# Minibinder mutants against a hemerythrin-like domain-containing protein

The target is a hemerythrin-like domain-containing protein from Arhodomonas sp. KWT.

Target sequence: MGFLHQLREEQAAIRERLDALERGLAAFHAADHPDARALHDDTLALVQALLPHHVHETQALARCLAAHEGNGRAEALRRAAERVLECGQALLEQLEDIEEDIVIPRDRLPTLGERFITVTREQLRREEQELLDAAEDTLSAGEWRRLAKSHTGATADRG

Starting binder, the first reference: MRRRRRRITRIFRKLWRIVRKFFDIVDNDDISVRDFEKIIEELEKLLEEAKDDDDEEGLADEIEEIINYVKAEYEEYLEEKEEKKGKKR

Backbone model:
């Protein structure tokens, strides 16, 4: 299996986790006695998957492309990663506050959750439509082999 | 359980802050060897903090992955510097 296949599997797994988080947020909002523990666990799992995805996987691919097109894409991906992870961090902090019984506005958690999910889905769509397409059109077989070799096992703990 | 989630959240916040600094350094035209060394030092301290408690969530492994990535970037930076020096004749 190649680097691109593994990256697409990683993106699919993140999308499934985002779907689950979205359902969990809706259930939390509708519940008489909401429980933030599951949402906190789900959000942690997402940010733990997203950080190496953005820092390691997509940056490795963008750096290979930089030999053909310059560094603009790698920089743009770093800015996008910052937006995604800042939103994830804000959501985590709010969930921590709720678990510590800090009173918050009723619509704060749904707002932060929707923003995090929206920004992350938009980033994944751009990766697939722009980054992966450019890489498939541009990178040589040798470059793909180097990427696969340097990242063997990076996604092995998906369970 | 509540204490473990809070600890993991705290460690992730520190990790993200270090990664943001690294991104800023990589985007800066005036990168120095000292900048890379500071990032690696901060990450290694955080790795030790993650290891102090049982790493059932794979947090130490993830931090180690980030360290390896930053070290690889550092080695490429050093190689680029040596190539520029080697081309002066």
């Amino acid at each position: 299996m190649g680097f691109l296949h593994q990256l697409r599997e990683e993106q699919a797994a993140i999308r499934e986790r985002l779907d689950a988080l979205e359902r969990g947020l809706a259930a939390f909002h509708a519940a008489d006695h909401p429980d933030a523990r599951a949402l906190h666990d789900d959000t942690l799992a997402l940010v733990q998957a997203l950080l190496p995805h953005h820092v390691h996987e997509t940056q490795a691919l963008a750096r290979c492309l930089a030999a053909h097109e310059g560094n603009g894409r790698a920089e743009a991906l770093r800015r996008a990663a910052e937006r995604v992870l800042e939103c994830g961090q804000a959501l985590l902090e709010q969930l921590e506050d709720i678990e510590e019984d800090i009173v918050i506005p009723r619509d704060r958690l749904p707002t932060l959750g929707e923003r995090f999910i929206t920004v992350t889905r938009e980033q994944l769509r751009r990766e697939e439509q722009e980054l992966l397409d450019a890489a498939e059109d541009t990178l040589s077989a040798g470059e793909w082999r180097r990427l696969a070799k340097s990242h063997t096992g990076a996604t092995a703990d998906r369970g | 359980m509540r204490r473990r989630r809070r600890r993991i959240t705290r460690i992730f916040r520190k990790l993200w802050r270090i990664v943001r600094k690294f991104f800023d350094i990589v985007d800066n035209d005036d990168i120095s060897v000292r900048d890379f060394e500071k990032i690696i030092e901060e990450l290694e301290k955080l790795l030790e903090e993650a290891k102090d408690d049982d790493d059932e969530e794979g947090l130490a492994d993830e931090i180690e992955e980030i360290i390896n990535y930053v070290k690889a970037e550092y080695e490429e930076y050093l190689e680029e510097k040596e190539e520029k020096k080697g081309k002066k004749r």

All structures and binding outcomes here are computed predictions, not measurements.

## F23V

Binder F23, in helix 1, rests against target V55, R78 and E82. When F23V is introduced, the predicted complex is much weaker, and the reference stays. V23 reaches only target Q59, suggesting that valine is too small to span the surface the ring covers.

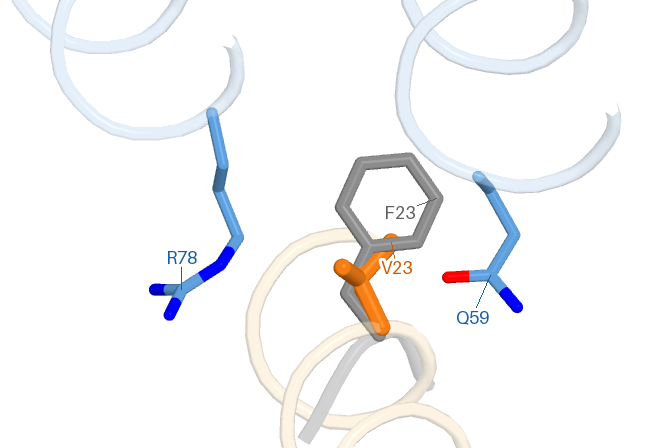
F23V near target Q59 and R78, with the old binder laid onto the new pose (old side chain gray, new one orange, target residues blue). Throughout, dashed lines are the polar contacts of just the one model drawn; the text goes by what most predictions agree on, which may be fewer bonds.

## F23I

F23I replaces the same ring, which contacts target V55, R78 and E82. Compared with the reference, the mutant is at a large disadvantage in predicted binding and is dropped. I23 retains only target R78. Hydrophobicity alone seems insufficient without the reach and flat face of phenylalanine.

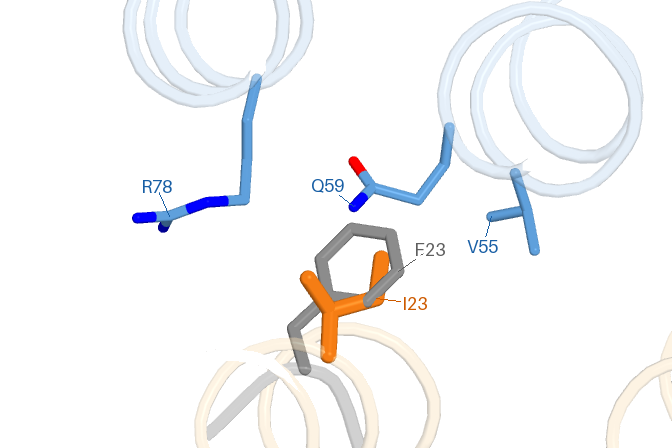
F23I near target V55, Q59 and R78, with the old binder laid onto the new pose.

## R6M+R17D

Binder R6, in the N-terminal loop, forms a salt bridge with target E100, while R17 in helix 1 has no lasting partner. Against the target, R6M+R17D makes for a better predicted binder and becomes the reference. Neither new residue holds a contact, but the pose shifts and binder R7 pairs with target E96 and D97. Reduced positive charge may favor this arrangement, though the pair does not separate the two contributions.

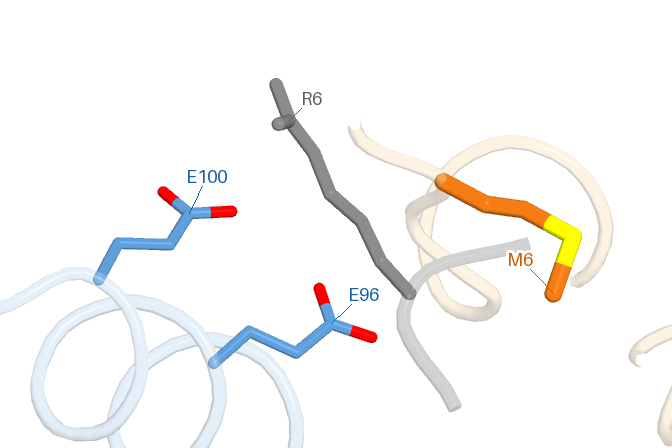
R6M with target E96 and E100.

## W16R

Binder W16, in helix 1, lies against target L51, V55, A81, E82 and L85. With W16R, the modelled complex is tighter, and the mutation is carried forward. R16 contacts target L85, E86 and Q89, hydrogen bonding to Q89. Arginine probably suits this mixed surface because its aliphatic stem can cover leucine while its charged tip sits among polar groups.

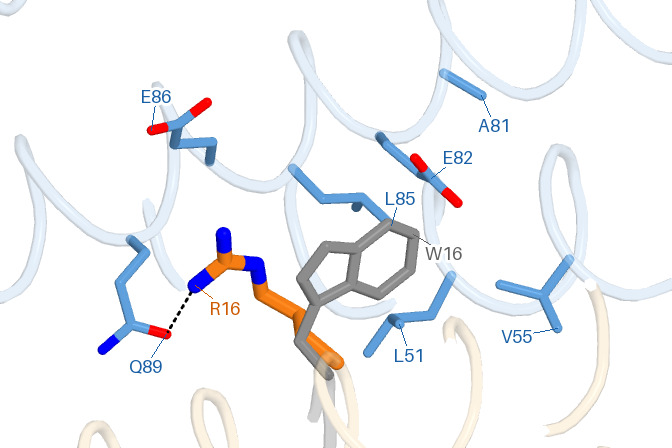
W16R with target L51, V55, A81, E82, L85, E86 and Q89.

## I66F

Binder I66, in helix 3, touches target V55. Predicted binding strongly favors the reference over I66F, which is discarded. F66 still meets V55, but binder F12 loses target L92 and binder R16 loses its packing against target Q89. The larger ring may disturb how helix 1 sits.

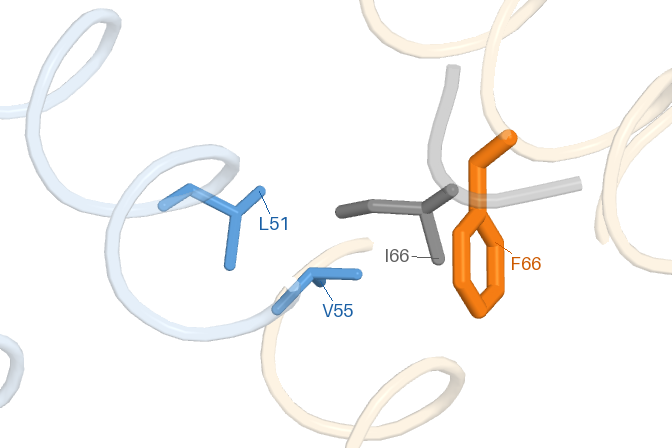
I66F with target L51 and V55.

## M6R

Binder M6 now touches target E100, and M6R restores the starting residue. The mutation makes for a much worse predicted binder, so methionine stays. R6 regains the E100 salt bridge and touches target E96, while binder T9 loses target E93 and binder F12 loses target L85. The loop's ion pair may come at the expense of helix 1 packing, which suggests that R6M contributes to the earlier gain.

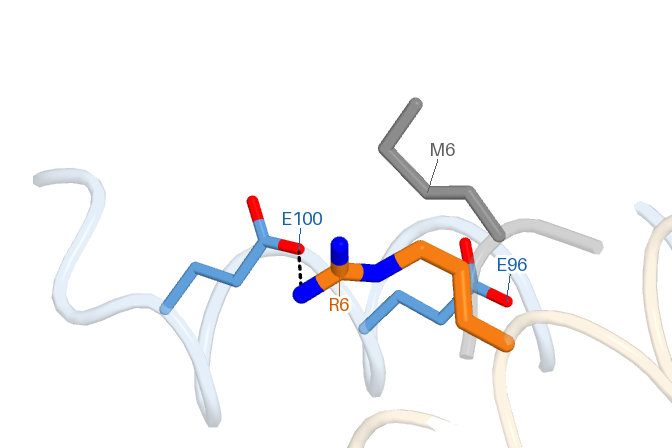
M6R with target E96 and E100.

## F12V+R20E+V26D

In helix 1, binder F12 contacts target V47, L51, L85, Q89 and L92, while R20 grazes target E82 and V26 grazes target R63. When F12V+R20E+V26D is introduced, the computed complex is far weaker, and the reference stands. V12 reaches only target L44 and V47, and neither new acid finds a partner. An underfilled hydrophobic patch is a plausible cause, although the mutations are not separated.

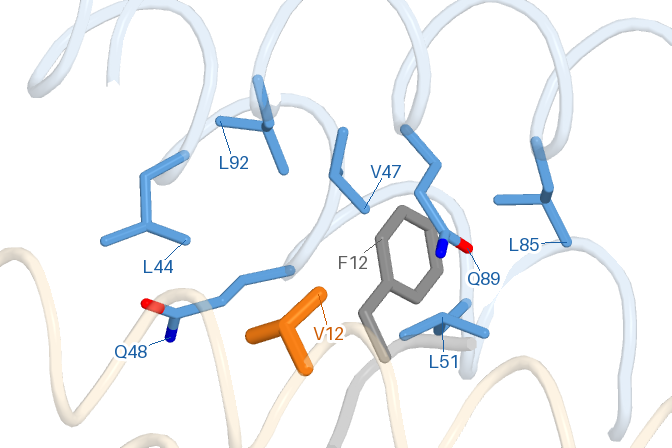
F12V with target L44, V47, Q48, L51, L85, Q89 and L92.

## E65R+I66L

Binder E65, in helix 3, touches target P52, hydrogen bonds to H56 and sits near the like-charged E57; binder I66 contacts target V55. Set against E65R+I66L, the reference has the advantage in predicted binding and remains. R65 touches H56 without the hydrogen bond, and L66 only brushes V55. Either loss could account for the result.

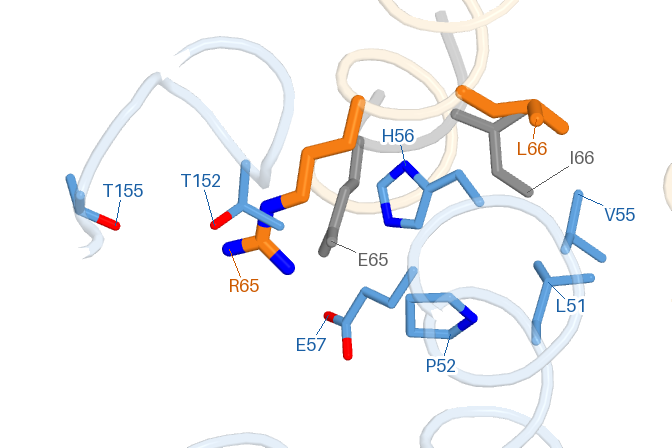
E65R+I66L with target L51, P52, V55, H56 and E57.

## R5K+E62K

Binder R5 contacts target E96, pairs with E99 and lies near the like-charged R37. Binder E62, in helix 3, rests on target Q48 and L51. R5K+E62K makes for a worse predicted binder and is not kept. K5 moves to target E100, and K62 retains only Q48. The lost salt bridge, the lost leucine contact or both may be responsible.

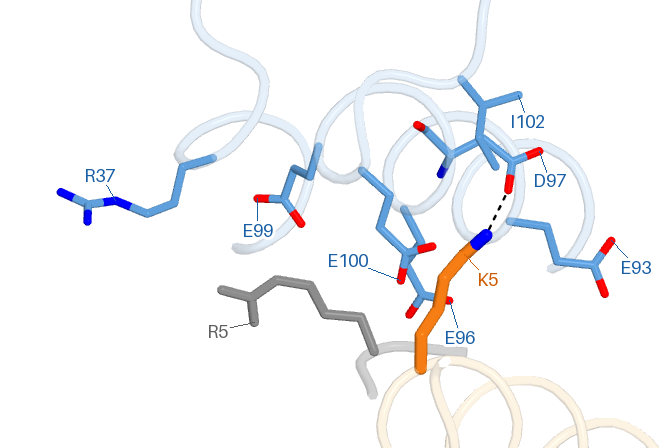
R5K with target R37, E96, E99 and E100.

## E76D

Binder E76, in helix 3, has no persistent target contact in the reference. With E76D, the modelled complex is about as tight as before, and the reference is unchanged. D76 also lacks a partner, so shortening the side chain while keeping its charge probably matters little.

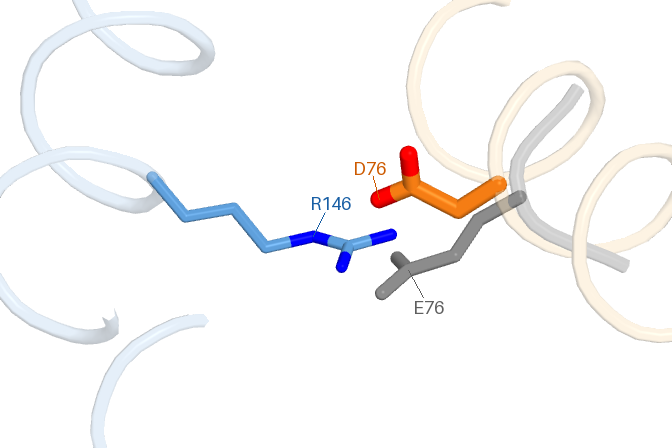
E76D with target R146.

## R16I+F23E+Y69I

Binder R16 contacts target L85, E86 and Q89; F23 covers target V55, Q59 and R78; and Y69, in helix 3, meets target V55, H56 and A60. Relative to R16I+F23E+Y69I, the reference is far ahead in predicted binding and is retained. I16 keeps only L85, and I69 loses A60. E23 hydrogen bonds to target H54 and T58 but leaves V55 and sits near the like-charged E82. Loss of the F23 ring fits the earlier single mutants, though all three mutations may contribute.

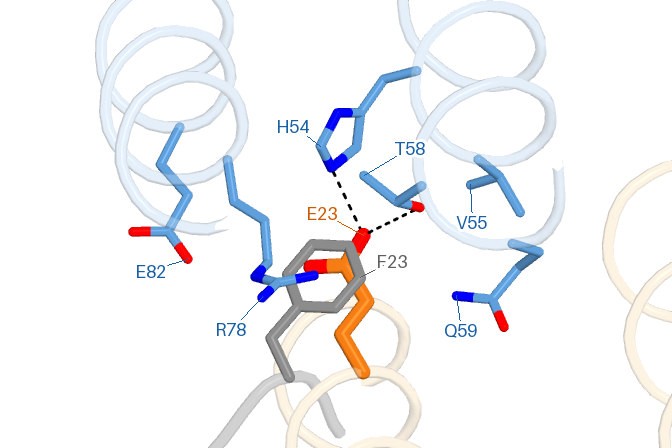
F23E with target H54, V55, T58, Q59, R78 and E82.

## F12H+E65R+E76Q

Binder F12 occupies the patch of target V47, L51, L85, Q89 and L92, E65 touches target P52 and hydrogen bonds to H56, and E76 has no partner. Against the target, F12H+E65R+E76Q is a much worse predicted binder and is set aside. H12 contacts only target V47 and Q48, R65 skims target H56 and R158, and Q76 stays free. A smaller, polar ring probably suits the leucines poorly, but its effect is not isolated.

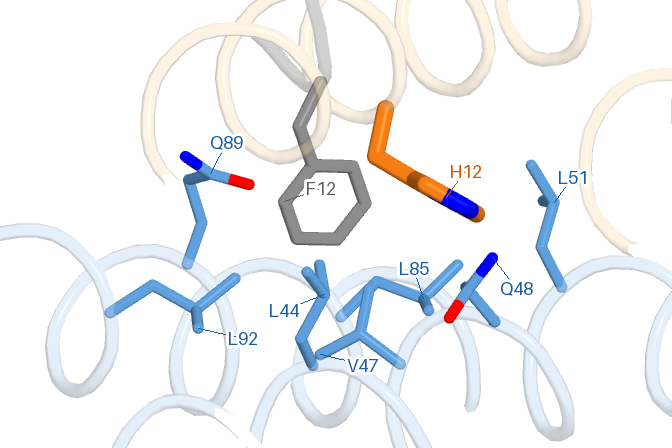
F12H with target L44, V47, Q48, L51, L85, Q89 and L92.

## V19I+V26L+E65Q

Binder V19, in helix 1, touches target V55, and V26 grazes target R63. Binder E65 contacts target P52 and H56, close to E57. When V19I+V26L+E65Q is introduced, the predicted complex is tighter, and this mutant becomes the reference. I19 keeps V55, L26 lies against target R63 and R78, and Q65 only brushes P52. Added nonpolar contact and relief of repulsion from E57 may outweigh the lost H56 hydrogen bond, but no single mutation can be credited.

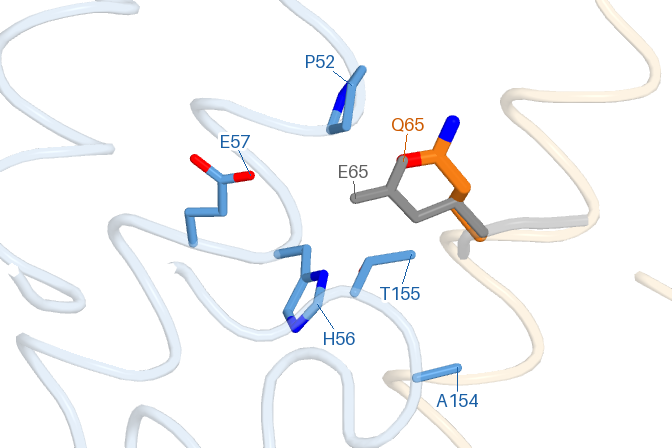
E65Q with target P52, H56 and E57.

## F23L+E62R+Q65W

Binder F23 contacts target V55, Q59, R78 and E82, E62 meets target Q48 and L51, and Q65 brushes target P52. In predicted binding, F23L+E62R+Q65W falls far behind the reference and is dropped. L23 loses V55 and E82, and R62 trades L51 for P52. W65 spreads over target P52, V55, H56 and A154, while binder F12 loses target L85 and L92. The tryptophan's new contacts apparently cannot offset the losses along helix 1, though individual effects are unresolved.

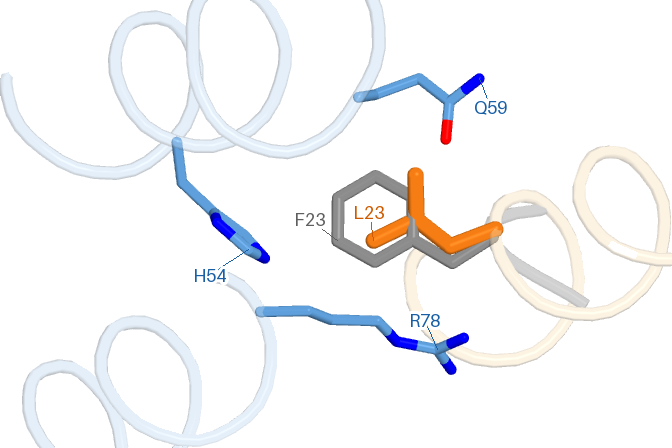
F23L near target H54, Q59 and R78, with the old binder laid onto the new pose.

## G58E

Binder G58, in the loop before helix 3, takes part in a backbone hydrogen bond with target Q48. G58E makes for a much worse predicted binder, so glycine stays. E58 only skims Q48, the hydrogen bond disappears, and binder T9 loses target E93 and E96. Glycine probably permits a close approach or backbone shape that glutamate does not.

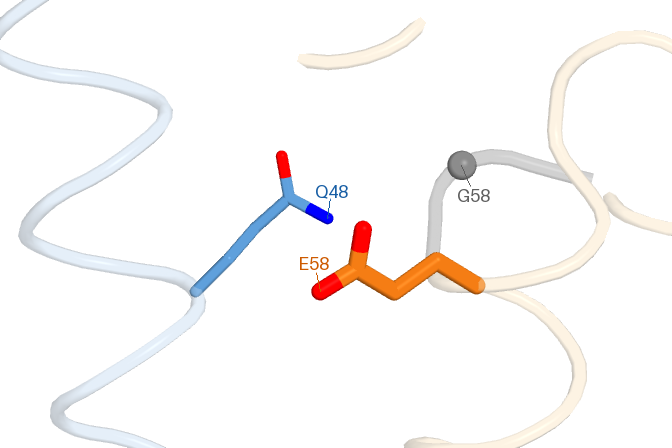
G58E near target Q48, with the old binder laid onto the new pose.

## N68D

Binder N68, in helix 3, makes no lasting contact with the target. When N68D is introduced, the computed complex is essentially no different, and the reference remains. D68 is likewise unengaged, which probably explains why the added charge is tolerated.

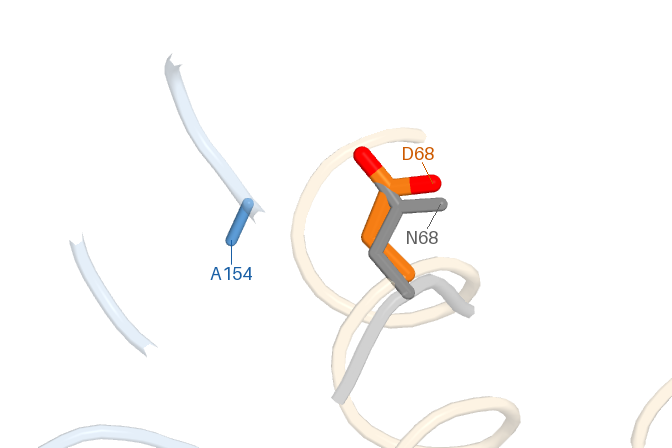
N68D with target A154.

## G58E+I66F

Binder G58 has its backbone hydrogen bond with target Q48, and I66 now rests on target L51 and V55. Against G58E+I66F, the reference holds a large advantage in predicted binding and is kept. E58 loses the hydrogen bond, and F66 shifts to target H56. Each mutation is unfavorable alone, and neither appears to compensate for the other.

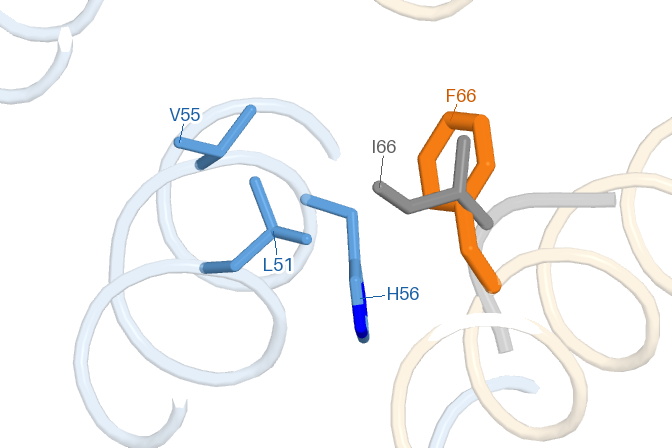
I66F with target L51, V55 and H56.

## E62V

Binder E62 lies against target Q48 and L51. E62V makes for a worse predicted binder and is not adopted. V62 keeps both partners, so its own contacts do not explain the result. The effect may be indirect, since binder G58 loses its hydrogen bond with Q48 and binder Y69 loses target Q59.

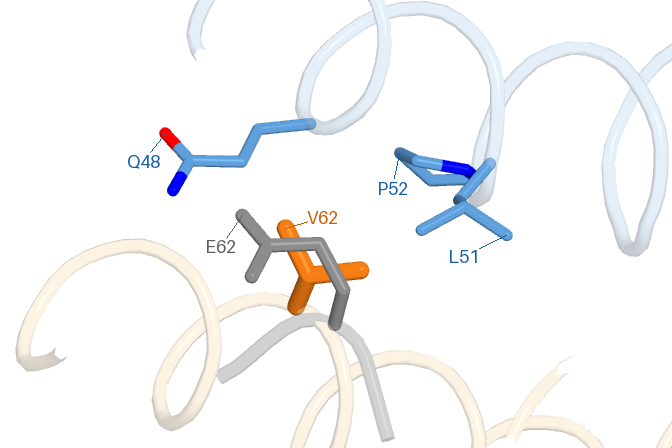
E62V with target Q48, L51 and P52.

## Final design

The best design carries R6M+W16R+R17D+V19I+V26L+E65Q. It is predicted to bind far better than the starting binder, with a confidently modelled interface.

Final sequence: MRRRRMRITRIFRKLRDIIRKFFDILDNDDISVRDFEKIIEELEKLLEEAKDDDDEEGLADEIEQIINYVKAEYEEYLEEKEEKKGKKR

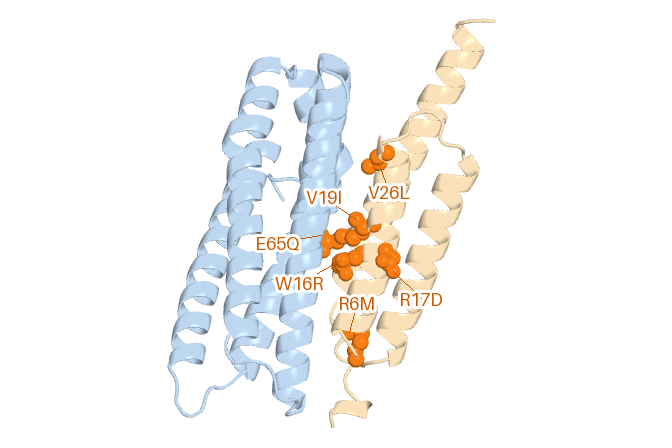
The final complex, with the target pale blue, the binder pale orange and side chains that differ from the start as orange spheres.

## What the predictions favor for this target

The predictions favor nonpolar coverage of target V47, L51, V55, L85 and L92 by binder helices 1 and 3. Binder position 23 needs its phenylalanine, as valine and isoleucine each carry a large predicted cost. Phenylalanine also appears best at 12, although its replacements occur only in combinations. Binder L15, I19, I66 and Y69 complete the cover over target L51 and V55, with isoleucine preferred to a bulky ring at 66.

Around this core, the models favor arginine at binder position 16 beside target E86 and Q89, and glycine at 58 and glutamate at 62 beside target Q48. I19, L26 and Q65 are favored as a set. In the final model, binder T9 hydrogen bonds to target E96, and binder R13, D27 and E73 pair with target E93, R78 and R63, respectively; none of these binder positions is varied here.

The predictions argue against shrinking the phenylalanines, enlarging binder positions 58 or 66, and choosing arginine over methionine at 6 for the sake of a salt bridge. Conservative mutations at binder positions 68 and 76, which lack target partners, leave predicted binding about the same.